Side-chain edits at the interface between an antibody Fv and a DUF6462 family protein

The target was a DUF6462 family protein from Butyrivibrio sp. AE3004.

Target sequence: MREGSRARYKEQLKLAKEQGARLLRVKVAEDYFGLARTTLMKYANDCDAVIEVNNNMVWIDREVLENYLLSFRKATSF

The binder was an antibody Fv, which began as: VH: EVQLVESGAEVKKPGSSVKVSCKASGGTDSNGPLTWVRQAPGQGLEWVGGFAPVLGAANYAQKFQGRVTITADESTSTAYMELTSLTSEDTAVYYCARRRRRGRKKGPPWGQGTLVTVSS VL: DIQLTQSPSSLSASVGDRVTITCQASQDISYYLNWYQQKPGKAPNLLIYDASSLPTGVPSRFRGSGSGTDFTFTISSLQPEDIATYYCQQTYTGIYTFGQGTRLEIK

Predicted structure:
Amino acid sequence: MREGSRARYKEQLKLAKEQGARLLRVKVAEDYFGLARTTLMKYANDCDAVIEVNNNMVWIDREVLENYLLSFRKATSF
Amino acid sequence: EVQLVESGAEVKKPGSSVKVSCKASGGTDSNGPLTWVRQAPGQGLEWVGGFAPVLGAANYAQKFQGRVTITADESTSTAYMELTSLTSEDTAVYYCARRRRRGRKKGPPWGQGTLVTVSS
Amino acid sequence: DIQLTQSPSSLSASVGDRVTITCQASQDISYYLNWYQQKPGKAPNLLIYDASSLPTGVPSRFRGSGSGTDFTFTISSLQPEDIATYYCQQTYTGIYTFGQGTRLEIK
Repeated sequence: MREGSRARYKEQLKLAKEQGARLLRVKVAEDYFGLARTTLMKYANDCDAVIEVNNNMVWIDREVLENYLLSFRKATSF
Repeated sequence: EVQLVESGAEVKKPGSSVKVSCKASGGTDSNGPLTWVRQAPGQGLEWVGGFAPVLGAANYAQKFQGRVTITADESTSTAYMELTSLTSEDTAVYYCARRRRRGRKKGPPWGQGTLVTVSS
Repeated sequence: DIQLTQSPSSLSASVGDRVTITCQASQDISYYLNWYQQKPGKAPNLLIYDASSLPTGVPSRFRGSGSGTDFTFTISSLQPEDIATYYCQQTYTGIYTFGQGTRLEIK
């Protein structure tokens, strides 16, 4: 992997955390959600948040995955 | 292709509870994510809730929060939906279904439906 | 929970007609909208996913379009076997919802 690819990754992760980018490359999504790749992919597939382009480019719809995970919050009773 | 087979029809009295089962068989995805949908006679489809095996957790439509519990038993590939404090408005066919998965496959499988009748 | 409103609630059309059904979401759901067909006494069957994609084996006369809050389902040339009730469903959140349904009859 080229050094320029690593620099782009770091910049994308920083932007995702600061700006809430909607579509994330898988590696960026791993760090954004704090999940290992296999776990991230299992969760994202559960809610159809995986976007595949040209059979080898994979993106995660961060907003859909985030909404999915938040839907499992326990009901709060007061 | 997995098949979903639900438990048999039930007749219940108001105020009681019902527990419908949904067993997955025939296929390699026997413990995949699952949802429950109901349909009262002559009415539309209503999403009740779902279960995510990878999270070990259930989520529910707001209308059913507090009255429904959805669980799964991985060892038997069976999911359950329990609805409490039944009224005549809960009379419906209850379906289990898989969540759609990525790929070129056909639509997700559905159970045959379980008629629950709540009569006074 | 996201609400979906379908229009019309019912319609009658002749074989060969173009049929259009709309679904409006209470908030922006991007393209995460499905369309189901349900015949009497049967479980629903998926016809359209992600607003416009057809599952394998679904006839090409069925089409979906739209994004955001406004979605359209179209049958380009109505066939006798298309008598059914049609439902939209959102999957944008983990709390799914269905539209109220549209009953389609043949004149």

The site was largely helical. One stretch contributed Lys42, Tyr43 and Asn45 to Cys47, and another Glu63, Val64, Asn67 to Leu69, Ser71 and Phe72. Loop residues, including Arg22, Asp48 and Asp61, and the strand residues Val50 and Ile51 also belonged to it. Binder residues carry the prefix H: (heavy chain) or L: (light chain) and are numbered sequentially along each chain; unprefixed residues are the target's. However plausible, the structures and binding effects described here were computed, and none was measured. Each trial modified the best design so far, termed the template.

1. The edit was lysine in place of H:Arg99, a CDR-H3 residue that hydrogen-bonded to the Asp46 backbone and lay against Asp46 and Tyr68. As a result, predicted affinity increased, and the edit entered the template. Lysine kept the backbone bond and formed a hydrogen bond to Tyr68, while H:Val54 gained contact with Asp46. Its compact amine may have fitted between these polar partners better than the broad guanidinium group.

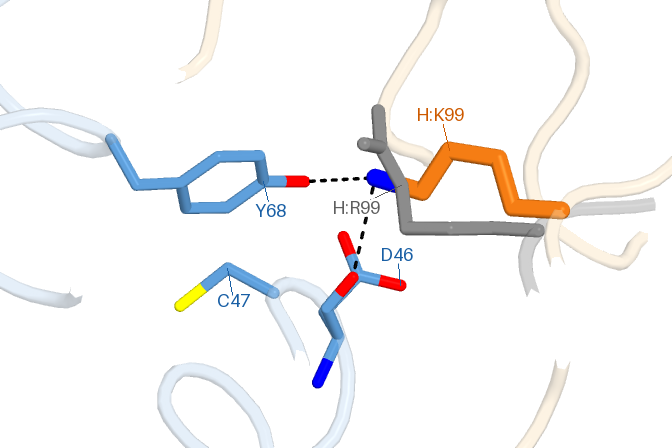
Lysine in place of H:Arg99 near Asp46, Cys47 and Tyr68, with the old side chain gray, the new one orange and target residues blue. Throughout, dashed lines are the polar contacts of just the one model drawn; the discussion ignores those that don't recur across predictions.

2. Isoleucine was put in place of H:Leu55, which rested against Tyr43, Leu69 and Phe72 from CDR-H2. The bottom line was improved binding in the prediction, and the edit was kept. Isoleucine retained Tyr43 and Phe72 and exchanged Leu69 for Tyr68, although H:Ala57 lost contact with Phe72. Branching nearer the backbone probably suited the shape of this aromatic patch.

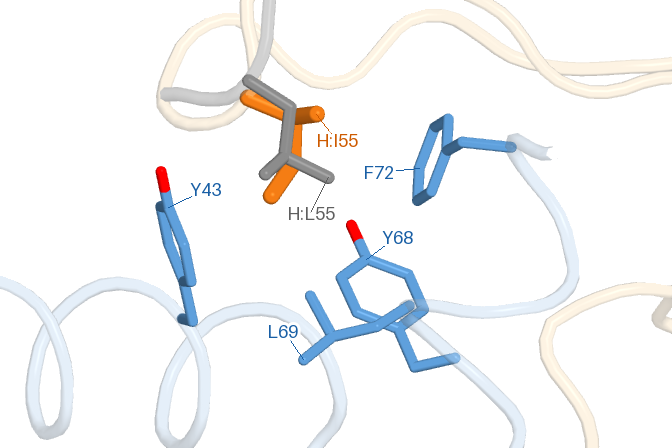
Isoleucine in place of H:Leu55, with Tyr43, Tyr68, Leu69 and Phe72.

3. Serine in place of H:Asn59, a CDR-H2 residue that hydrogen-bonded to Ser71 and contacted both Ser71 and Phe72, was evaluated next. The predicted effect on binding was strongly unfavorable, and the template stood. The complex could not be modelled reliably, leaving the new contacts unknown. Serine may have been too short to supply asparagine's hydrogen bond and packing.

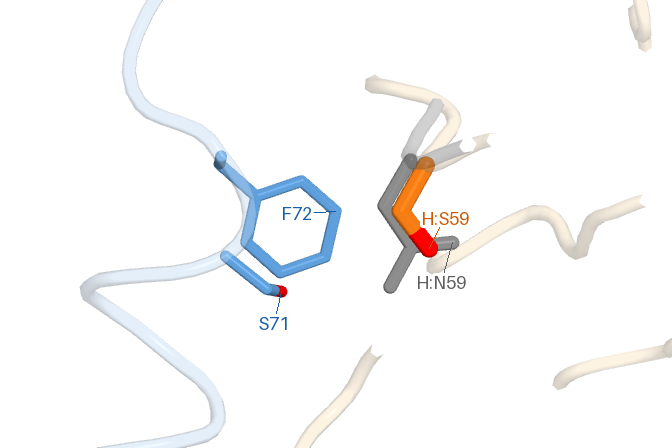
Serine in place of H:Asn59, with Ser71 and Phe72.

4. In CDR-L3, arginine was put in place of L:Gly94, which only grazed Asn67, Tyr68 and Ser71. As a result, predicted affinity fell sharply, and glycine was retained. No dependable binding arrangement emerged. A long side chain may have lacked room so near the helix, or the loop may have needed glycine's backbone freedom.

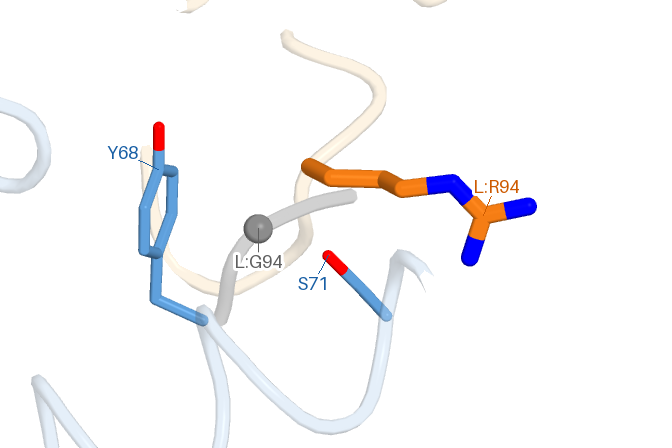
Arginine in place of L:Gly94, with Tyr68 and Ser71.

5. This CDR-H3 trial combined phenylalanine in place of H:Arg100, which formed a salt bridge with Asp48, and lysine in place of H:Gly103, which had no lasting contact. On balance, computed binding was essentially unaffected, and the template stayed. Phenylalanine only brushed Asp48, lysine hydrogen-bonded to Asn45, and H:Arg102 met Asp48, which no longer lay near the like-charged L:Asp50. These gains may have offset the lost salt bridge.

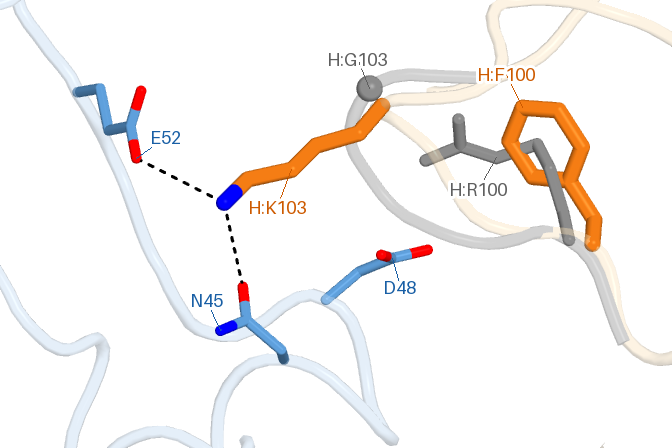
Phenylalanine in place of H:Arg100 and lysine in place of H:Gly103, with Asn45, Asp48 and Glu52.

6. Alanine in place of H:Gly107, a CDR-H3 residue without persistent target contact, was evaluated. The predicted effect was neutral, and the edit was set aside. Alanine likewise did not engage the target, so the added methyl group apparently had little to gain or disturb.

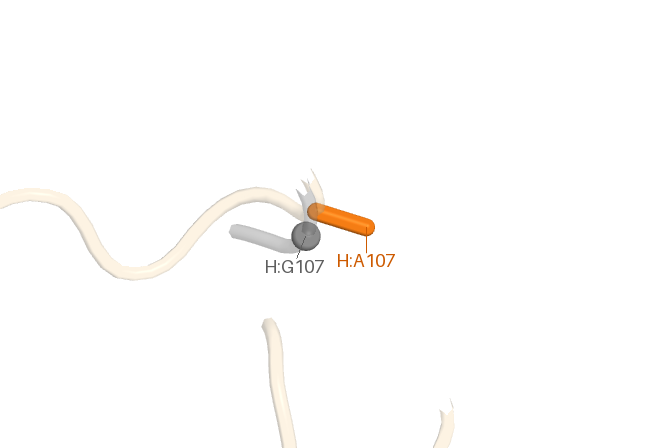
Alanine in place of H:Gly107, with no target residue near enough to be drawn.

7. The edits were aspartate in place of H:Asn31 in CDR-H1, serine in place of H:Val54 in CDR-H2, and lysine in place of H:Gly103. Only the valine had made consistent contacts, with Lys42, Tyr43 and Asp46. As a result of these edits, predicted affinity rose, and all were carried forward. Serine stayed against Lys42 and Tyr43 and hydrogen-bonded to Asp46; the aspartate skimmed Asp46, and the lysine found no regular partner. H:Lys99 also settled against Asp46, and H:Arg102 gained packing and a salt bridge with Asp48. A hydroxyl plausibly suited the Asp46 carboxylate better than valine's methyl group, although no edit was isolated.

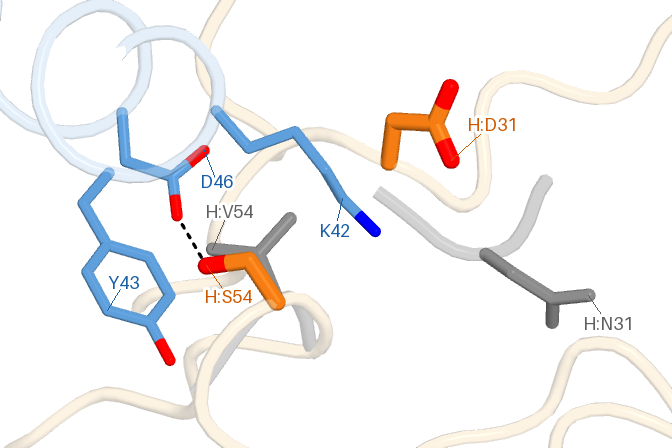
Serine in place of H:Val54 and aspartate in place of H:Asn31, with Lys42, Tyr43 and Asp46.

8. Serine was put in place of L:Tyr96, a CDR-L3 residue in marginal contact with Asp46, Cys47 and Tyr68. The upshot was poorer predicted binding, and tyrosine remained. Serine made no sustained contact. The ring may have filled space at the interface or supported neighbouring loops, despite its light contact with the target.

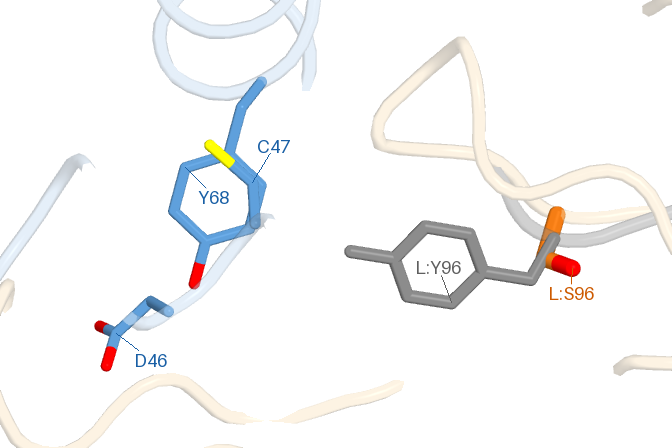
Serine in place of L:Tyr96, with Asp46, Cys47 and Tyr68.

9. Phenylalanine in place of H:Arg100 was evaluated together with glutamate in place of H:Arg104. In this template, neither CDR-H3 arginine held a stable contact. The predicted effect was favorable, and both edits were adopted. Phenylalanine grazed Asp48, and glutamate did not engage the target. Elsewhere, H:Arg101 gained packing and a salt bridge with Asp46, H:Lys99 traded packing against Asp46 for a renewed bond to its backbone, and H:Arg102 lost its salt bridge with Asp48. The benefit thus seemed indirect, perhaps arising from less repulsion within a very basic loop, and could not be assigned to either edit.

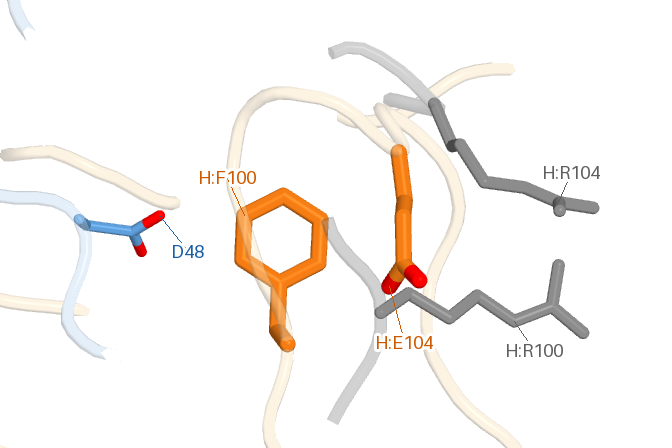
Phenylalanine in place of H:Arg100 and glutamate in place of H:Arg104, with Asp48 drawn and the old binder superposed on the new pose.

10. The edits were valine in place of L:Tyr32, aspartate in place of L:Gly94 and phenylalanine in place of L:Tyr96. From CDR-L1, L:Tyr32 had hydrogen-bonded to Asp61 and lain against Asp61 and Val64. L:Gly94 had brushed Asn67, Tyr68 and Ser71, and L:Tyr96 had brushed Cys47 and Tyr68. As a result of the edits, predicted affinity dropped steeply, and none was kept. Valine only skimmed Arg22 and Val64, aspartate met Tyr68, and phenylalanine held no contact. L:Ser30 gained a hydrogen bond to Arg22, but L:Tyr92 lost its packing against Glu63 and Val64, and H:Lys99 lost a salt bridge with Asp48. The missing Asp61 bond and the added charge near an acidic surface could both have contributed.

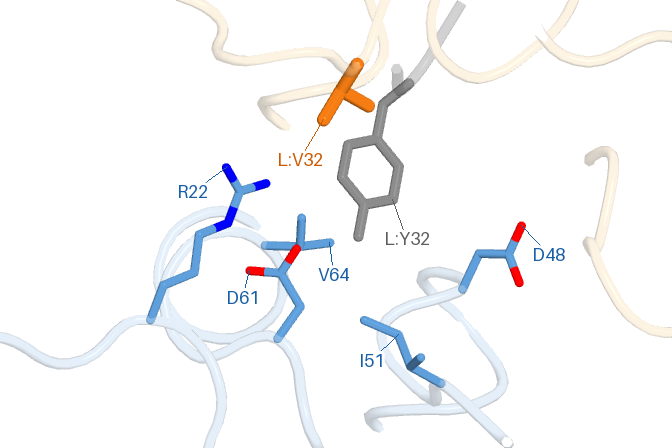
Valine in place of L:Tyr32, with Arg22, Asp48, Ile51, Asp61 and Val64.

11. Histidine was put in place of L:Tyr96, which lightly touched Cys47 and Tyr68. The bottom line was poorer computed binding, and the template was unchanged. Like serine, histidine kept no contact, suggesting that a smaller, more polar ring could not fill tyrosine's space.

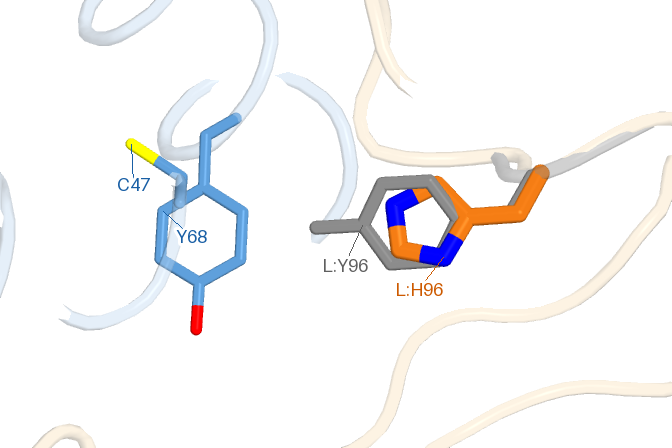
Histidine in place of L:Tyr96, with Cys47 and Tyr68.

12. Tyrosine in place of L:Ser30, a CDR-L1 residue in faint contact with Arg22, was evaluated. The call was neutral for predicted binding, and serine stayed. Tyrosine lay against Arg22 and Glu63 and hydrogen-bonded to Glu63. These added contacts did not explain the lack of benefit.

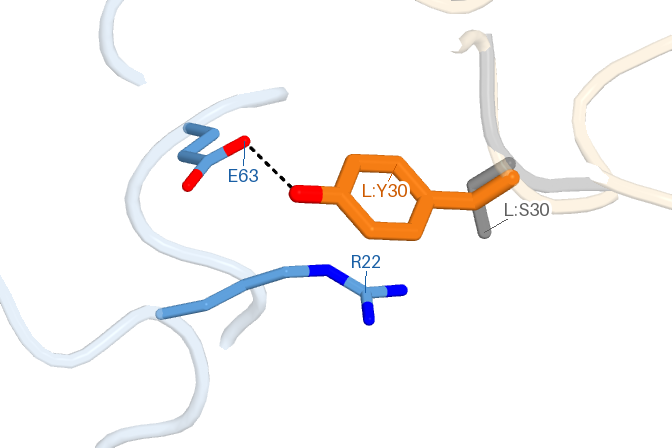
Tyrosine in place of L:Ser30, with Arg22 and Glu63.

13. This trial combined asparagine in place of H:Asp31, threonine in place of H:Ser54 and isoleucine in place of H:Phe100. The aspartate had by now engaged Lys42 through a salt bridge and its own backbone. The serine touched Lys42 and Tyr43 and hydrogen-bonded to Asp46, and the phenylalanine grazed Asp48. As a result of the edits, predicted affinity decreased greatly, and all were discarded. Asparagine lost Lys42, as did threonine, which kept Tyr43 and the Asp46 bond; isoleucine still grazed Asp48. H:Arg101 released Asp46, H:Lys99 shifted its hydrogen bond to the Asn45 backbone, and H:Arg102 regained its salt bridge with Asp48. Losing the charge pairs at Lys42 and Asp46 was a likely cause, though no single edit could be blamed.

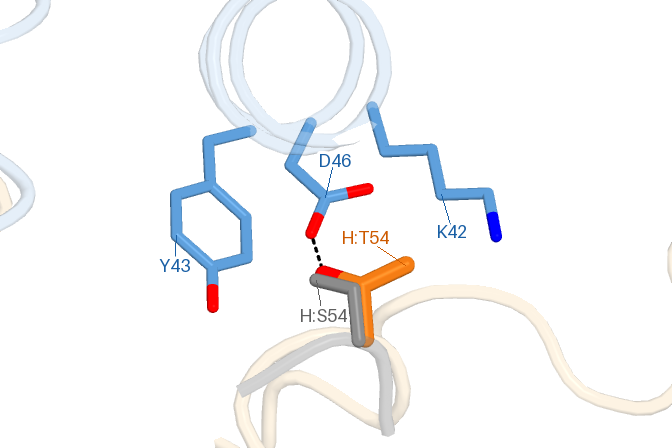
Threonine in place of H:Ser54, with Lys42, Tyr43 and Asp46.

14. In CDR-H2, serine was put in place of H:Ala52, which sat against Phe72. Overall, predicted binding was little affected, and alanine was retained. Serine preserved the contact without adding a hydrogen bond to the target, so either small side chain appeared adequate.

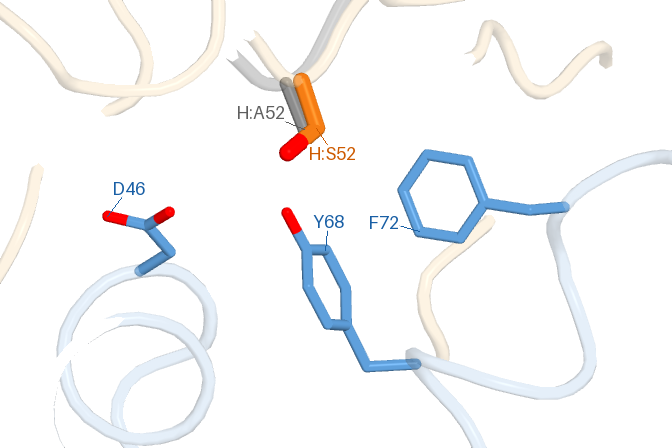
Serine in place of H:Ala52, with Asp46, Tyr68 and Phe72.

15. Tryptophan in place of L:Tyr32, which hydrogen-bonded to Asp61 and contacted Asp61 and Val64, was evaluated. The predicted effect was unfavorable, and the edit was dropped. Tryptophan rested against Asp48 and Val64 but lost Asp61, while H:Ser54 lost contact with Lys42. Valine had also forfeited Asp61, suggesting that tyrosine's hydroxyl mattered beyond hydrophobic bulk.

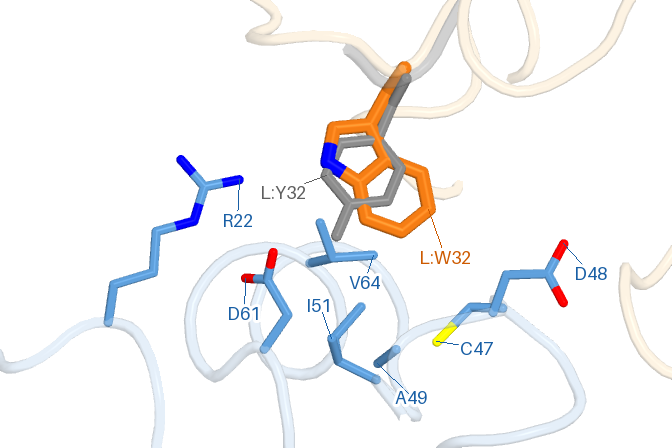
Tryptophan in place of L:Tyr32, with surrounding target residues including Asp48, Asp61 and Val64.

16. Methionine in place of H:Ser54 was combined with arginine in place of L:Gly94. The serine had touched Lys42 and Tyr43 and bonded to Asp46, while the glycine had skimmed Asn67, Tyr68 and Ser71. As a result of the edits, predicted affinity fell sharply, and the template stood. The modelled complex was too uncertain for contacts to be assigned. Arginine alone had produced a large loss in trial 4, so methionine's effect remained unknown.

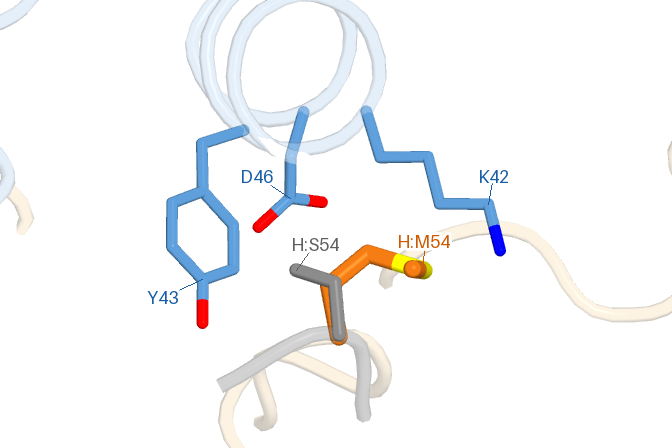
Methionine in place of H:Ser54, with Lys42, Tyr43 and Asp46.

The best design overall was the template established in trial 9, which had a confidently modelled interface and was predicted to bind far better than the starting Fv. It carried H:Asp31, H:Ser54, H:Ile55, H:Lys99, H:Phe100, H:Lys103 and H:Glu104, with the light chain unchanged.

Final design: VH: EVQLVESGAEVKKPGSSVKVSCKASGGTDSDGPLTWVRQAPGQGLEWVGGFAPSIGAANYAQKFQGRVTITADESTSTAYMELTSLTSEDTAVYYCARKFRRKEKKGPPWGQGTLVTVSS VL: DIQLTQSPSSLSASVGDRVTITCQASQDISYYLNWYQQKPGKAPNLLIYDASSLPTGVPSRFRGSGSGTDFTFTISSLQPEDIATYYCQQTYTGIYTFGQGTRLEIK

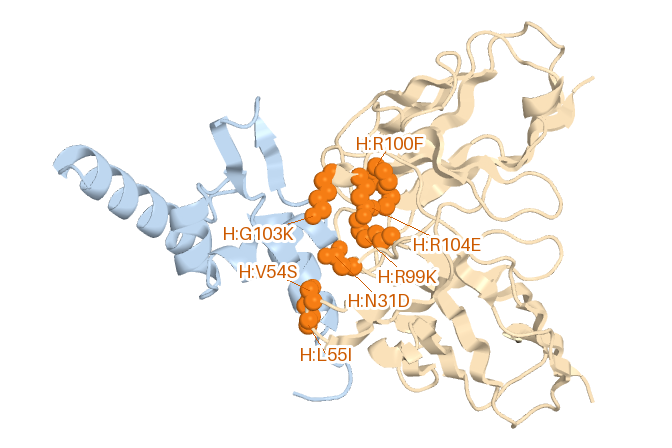
The whole final complex, with the target pale blue, the binder pale orange and side chains that differ from the start as orange spheres.

Taken together, the predictions favored complementary charges and hydrogen bonds from Lys42 to Val50. An acidic H:Asp31 faced Lys42, the small hydroxyl-bearing H:Ser54 and basic H:Arg101 engaged Asp46, and H:Lys99 linked the Asp46 backbone with Asp48. H:Arg102 bonded to the backbone of Asp48 and Val50, and H:Lys103 lay against Asn45. At the aromatic patch of Tyr43, Tyr68 and Phe72, the predictions favored a branched hydrophobic residue at H:55, a small one at H:52, and asparagine at H:59 to bond with Ser71. Among the adopted edits, only H:Lys99 and H:Ile55 showed a predicted benefit individually; the others succeeded in groups.

In the light chain, the predictions favored keeping L:Tyr32 against Asp61 and Val64, and L:Tyr92 against Glu63 and Val64, with L:Thr93 and L:Ile95 covering Asn67 and Ser71. They argued against shortening H:Asn59, replacing L:Tyr32, shrinking L:Tyr96 or putting a large charged residue in place of L:Gly94, even though the last two positions scarcely contacted the target.